# Editing an antibody Fv against a Haladaptatus PRC-barrel protein

The surface covered by the binder ran from a set of exposed strand residues to a neighbouring acidic loop. It belonged to a PRC-barrel domain containing protein from an unclassified Haladaptatus, and the sequence used may represent one domain. All structures and outcomes described here were computed, and none was tested by experiment.

Target sequence: MQEVTFSDSDVGKRVVDSRGEEIGMVAAVREGVAYINPEPGVFDKLQAKLGWEDQDEETYPLRTGHVDRITDDEIHLGRL

Starting antibody Fv: VH: EVQLVQSGAEVKKPGASVKVSCKASGYTFTKSAIHWVRQAPGQGLEWMGRISPNSGKTNYAQKFQGRVTMTRDTSISTAYMELSRLRSDDTAVYYCARGYLDYWGQGTLVTVSS VL: QSVLTQPPSVSEAPRQRVTISCSGSSSNIGVGAVHWYQQLPGKAPKLLIYYNNNRAAGVSDRFSGSKSGTSASLAISGLQSEDEADYYCAAVDFDINETVFGGGTKLTVL

The prefixes H: and L: mark the binder's heavy and light chains, and unprefixed residues belong to the target. Numbering is sequential along each chain and follows no antibody scheme. Each candidate was made from, and compared with, the best design so far, called the parent.

## L:V31I

In CDR-L1, L:V31 formed a backbone-to-backbone hydrogen bond with V29 and lay against R30. Changing it to isoleucine left the prediction about level, and the parent was kept. Both contacts persisted, suggesting that the extra carbon fitted but added nothing useful.

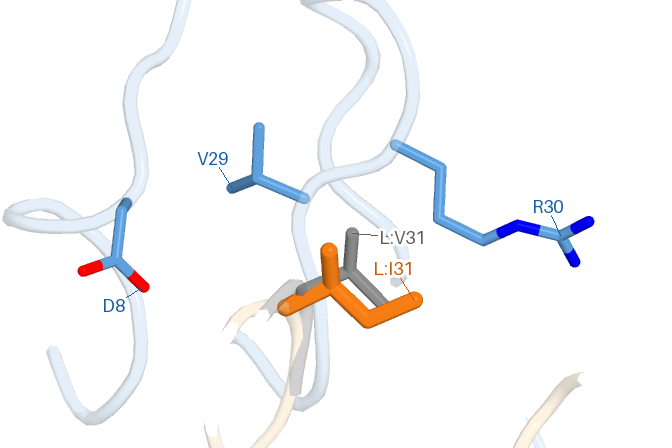
L:V31I beside target D8, V29 and R30, with the old side chain in gray, the new one in orange and target residues in blue. Throughout, dashed lines are the polar contacts of just the one model drawn; a bond that most other predictions lack is treated as absent in the text.

## H:N54D and H:S55D

Two CDR-H2 residues became aspartate: H:N54, which grazed Q55, and H:S55, which hydrogen-bonded to D56. The predicted effect was strongly negative. The antibody could no longer be placed reliably. Repulsion from the acidic loop was a likely cause, although neither edit was tested alone.

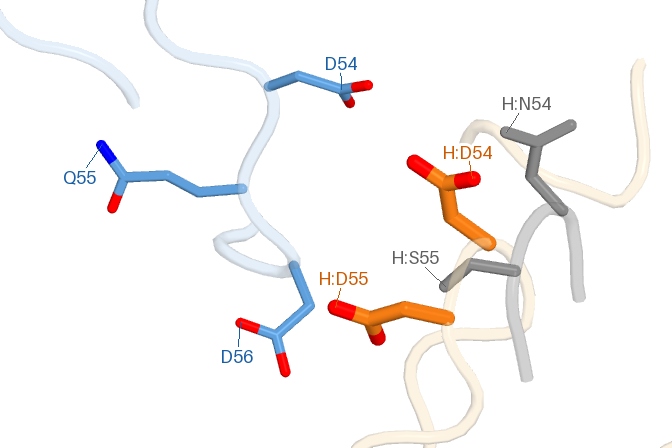
H:N54D and H:S55D near target D54, Q55 and D56.

## L:V31W

Tryptophan replaced the valine that paired with V29 and rested on R30. This candidate came out behind in the prediction, with an uncertain binding pose. Since isoleucine had been tolerated, the much larger indole ring probably did not fit without disturbing the backbone pairing.

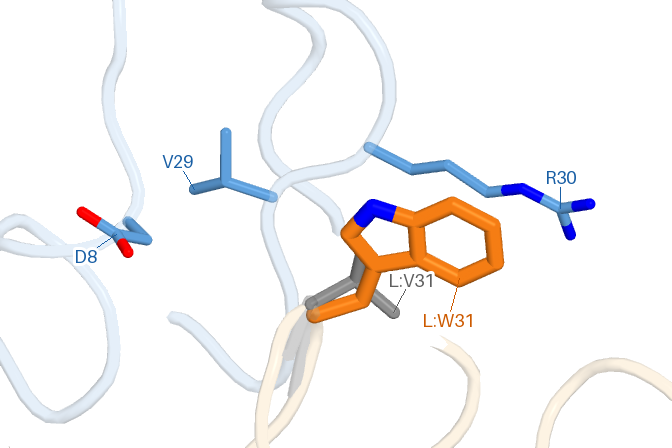
L:V31W with target D8, V29 and R30.

## L:Y51D

L:Y51 in CDR-L2 lay across G12, M25 and A27 and hydrogen-bonded to N37. Aspartate in its place was heavily disfavored by the calculation, and no dependable pose emerged. The edit presumably uncovered a largely nonpolar patch and put beside it a charge that is costly to shield from water.

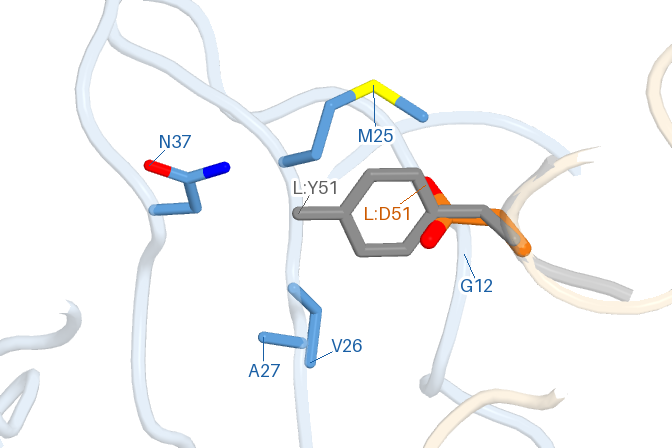
L:Y51D laid onto the parent's pose, with target G12, M25, V26, A27 and N37.

## H:S55R

The serine that hydrogen-bonded to D56 was changed to arginine. The calculation scarcely distinguished this candidate from the parent, which was retained. H:R55 leaned against D56 and bonded to it through backbone, while H:S52 gained a hydrogen bond to the backbone of D56. No new salt bridge appeared, perhaps explaining why the positive charge brought no benefit.

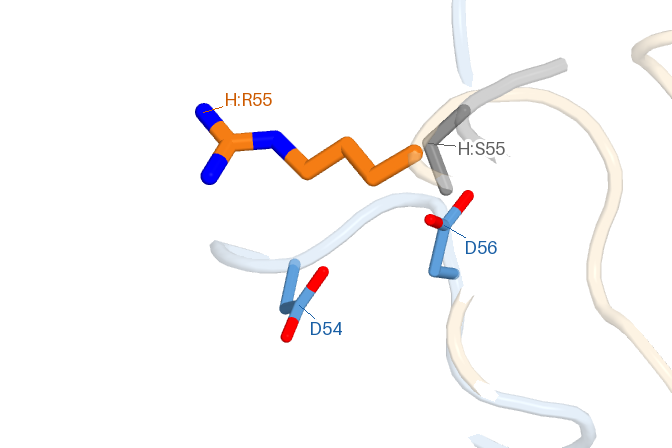
H:S55R near target D54 and D56.

## L:A33V

L:A33 in CDR-L1, whose backbone hydrogen-bonded to that of A27, became valine. The predicted effect was negative, and the modelled pose was unreliable. Backbone pairing demands a close approach, which a branched side chain may have obstructed here.

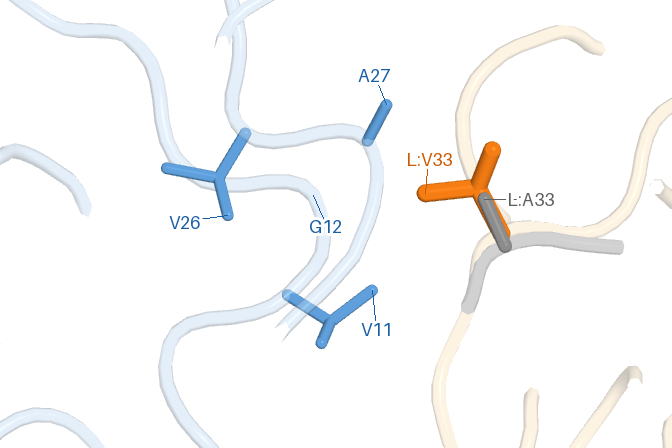
L:A33V with target V11, G12, V26 and A27.

## L:Y51K

Lysine was substituted for the tyrosine that covered G12, M25 and A27 and bonded to N37. The candidate fell far behind in the prediction and had no well-defined placement. With both charges now disfavored, the patch appeared to need a neutral ring or similar nonpolar cover.

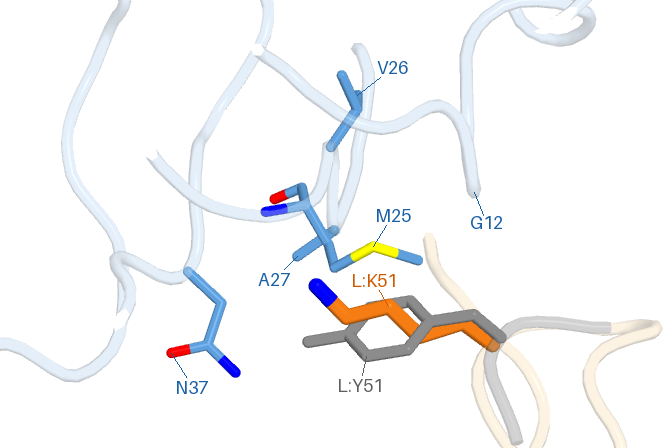
L:Y51K laid onto the parent's pose, with target G12, M25, V26, A27 and N37.

## L:G32A

L:G32, between the backbone-paired residues of CDR-L1, only brushed V11, A27 and A28. Alanine was favored by the calculation, and this candidate became the parent. Its contacts remained just as light, and the salt bridge from framework residue L:K67 to D8 was lost, so the contacts did not explain the gain. Alanine, being less flexible than glycine, may have steadied the loop.

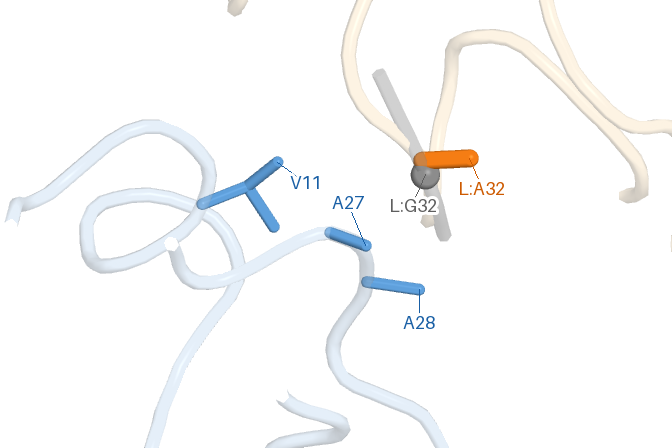
L:G32A beside target V11, A27 and A28.

## H:S52D

H:S52 in CDR-H2, which sat against D56 and hydrogen-bonded to it, was changed to aspartate. The predicted effect was large and negative, leaving the pose in doubt. A hydroxyl can donate a hydrogen bond to a carboxylate, whereas a second carboxylate would be expected to repel it.

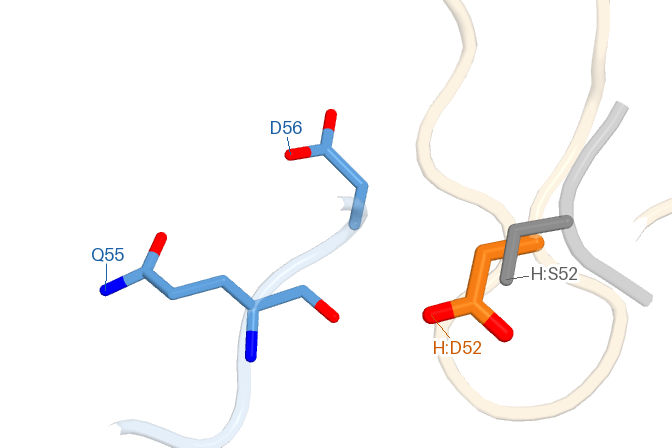
H:S52D with target Q55 and D56.

## H:R50N and L:A32L

Asparagine replaced H:R50 of CDR-H2, which lay along E58 and formed a salt bridge with it, and leucine replaced L:A32, which skimmed V11, A27 and A28. The pair came out far behind in the prediction, without a trustworthy pose. Loss of the charge pair, crowding at the strand, or both could have been responsible.

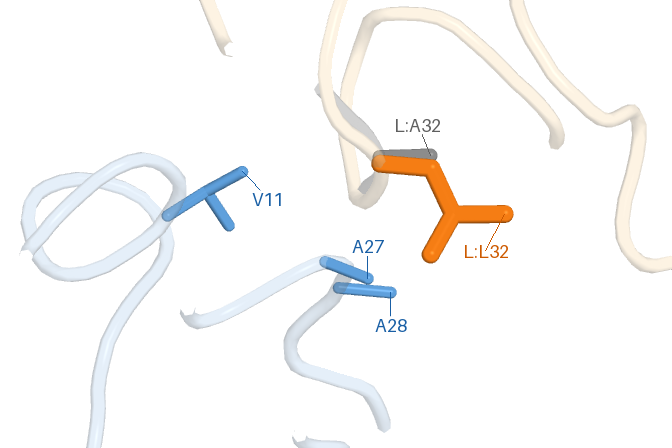
L:A32L laid onto the parent's pose, with target V11, A27 and A28.

## H:A33F

In CDR-H1, H:A33 made only glancing contact with E58. Phenylalanine here was strongly favored by the calculation and was carried into the new parent. The ring lay against D56, E57 and E58, and the L:K67 salt bridge to D8 returned, although H:S52 lost its packing against D56. The ring probably filled space that alanine had left empty: even acidic residues offer backbone and side-chain carbons for an aromatic face to cover.

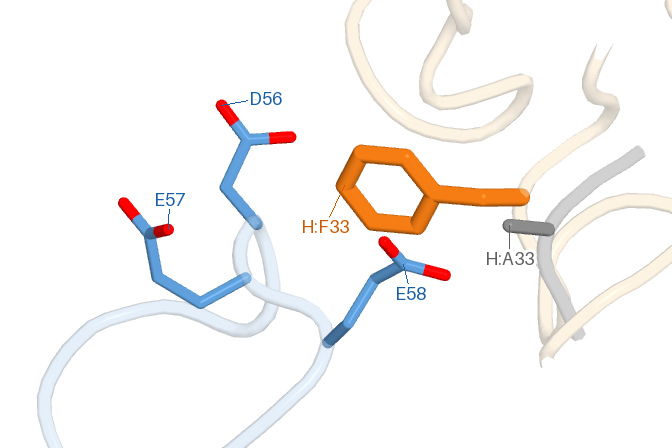
H:A33F with target D56, E57 and E58.

## L:N53K

L:N53 in CDR-L2 had no consistent contact with the target. With lysine there, the predicted effect was neutral, and the parent stood. The new side chain just reached D73, apparently too loosely for the opposite charges to matter.

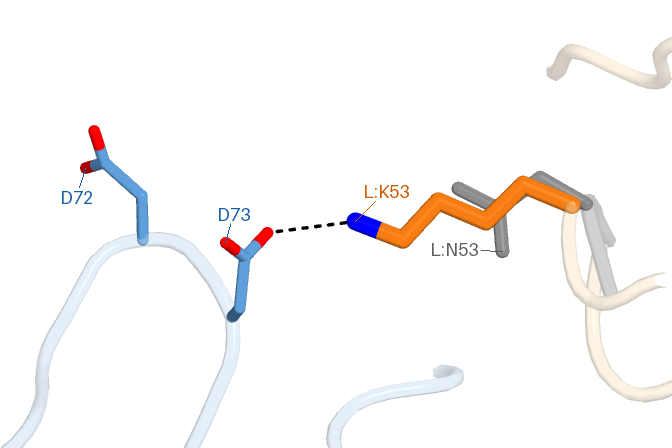
L:N53K near target D72 and D73.

## H:S52N and H:S55N

Both CDR-H2 serines that hydrogen-bonded to D56 became asparagine. The calculation disfavored the combination. H:N55 still bonded to D56, but H:N52 switched to the backbone of Q55, and H:F33 lost its contact with D56. The longer amides may have disturbed the fit around that aspartate, though their separate contributions were unknown.

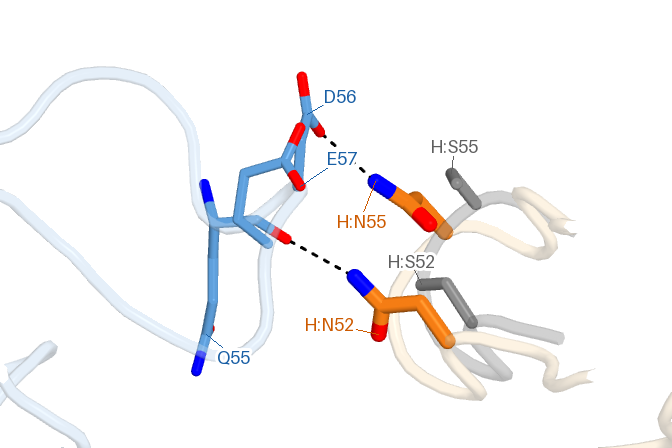
H:S52N and H:S55N with target Q55, D56 and E57.

## H:K31R and L:Y51F

Arginine replaced H:K31, the CDR-H1 salt-bridge partner of D44. Phenylalanine replaced L:Y51, which in this parent covered G12, M25, V26 and A27 and hydrogen-bonded to N37. The predicted effect was positive, and both edits passed into the parent.

H:R31 kept the salt bridge. L:F51 gave up the hydrogen bond and the G12 contact but rested on M25, V26, A27 and N37, while L:A33 settled against A27. Neither edit could be credited alone, but together with the aspartate and lysine results this suggested that the ring mattered more than its hydroxyl.

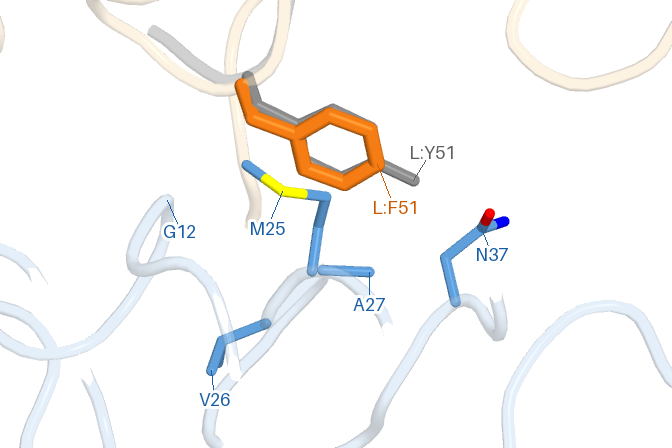
L:Y51F with target G12, M25, V26, A27 and N37.

## L:A33G and L:Y50F

L:A33, which paired with the backbone of A27 and nestled against that residue, became glycine. Framework residue L:Y50, in faint contact with R14, became phenylalanine. The candidate came out roughly even in the prediction, and neither edit was kept.

L:G33 preserved the backbone bond but lost the packing. L:F50 and L:N54 met M25, L:N54 bonded to the backbone of G12, and H:Y100 reached N37. Meanwhile, L:F51 left V26, and L:N52 lost its hydrogen bond to the backbone of V11. These gains and losses seemed to cancel.

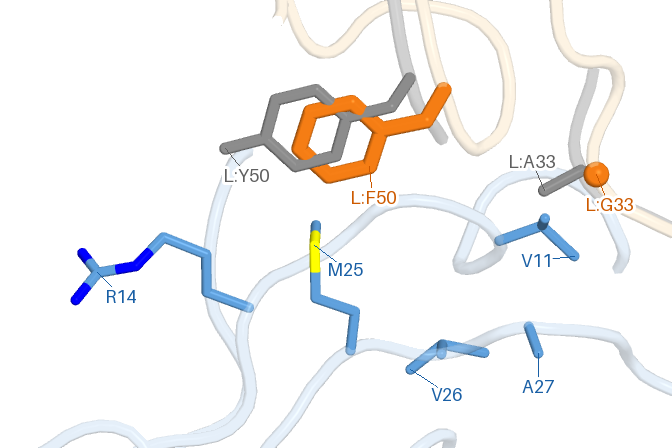
L:A33G and L:Y50F with target V11, R14, M25, V26 and A27.

## The final design

The best design overall carried L:G32A, H:A33F, H:K31R and L:Y51F. It came out far ahead of the start in the prediction, and its interface was modelled with confidence.

Final antibody Fv: VH: EVQLVQSGAEVKKPGASVKVSCKASGYTFTRSFIHWVRQAPGQGLEWMGRISPNSGKTNYAQKFQGRVTMTRDTSISTAYMELSRLRSDDTAVYYCARGYLDYWGQGTLVTVSS VL: QSVLTQPPSVSEAPRQRVTISCSGSSSNIGVAAVHWYQQLPGKAPKLLIYFNNNRAAGVSDRFSGSKSGTSASLAISGLQSEDEADYYCAAVDFDINETVFGGGTKLTVL

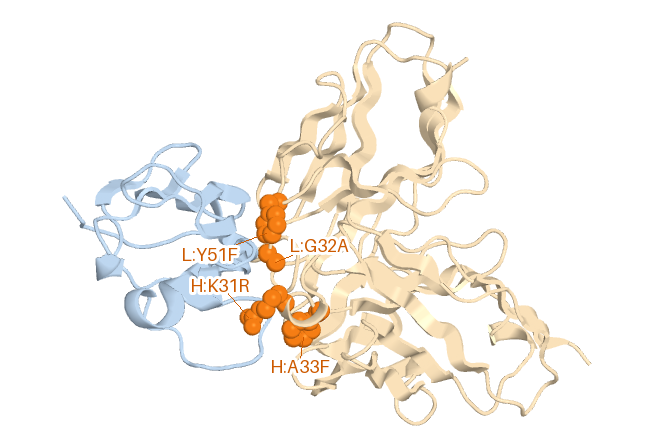
The whole final complex, with the target in pale blue, the binder in pale orange and side chains that differ from the start as orange spheres.

## What the predictions favored against this target

Along the strand, the predictions favored close backbone pairing of L:31 with V29 and L:33 with A27. Valine or isoleucine suited L:31, and alanine suited L:32 and L:33, with glycine tolerated at L:33 in a paired edit. A neutral aromatic ring at L:51 covered the patch around M25 and A27, while L:F94 lay against A28 and R30.

At the acidic loop, the largest predicted gain came from phenylalanine at H:33, spanning D56 to E58. Small hydroxyl donors at H:52 and H:55 suited D56, although H:55 also accepted arginine. The final model further held E58 with H:H35 and H:R50, E57 with H:K57, D44 with H:R31 and D8 with L:K67. Most of these partners were basic, but their individual importance was not isolated.

The predictions argued against acidic residues in CDR-H2 facing the loop, either charge at L:51, and added bulk such as tryptophan at L:31 or valine at L:33. Extra positive charge that formed no salt bridge brought no predicted advantage.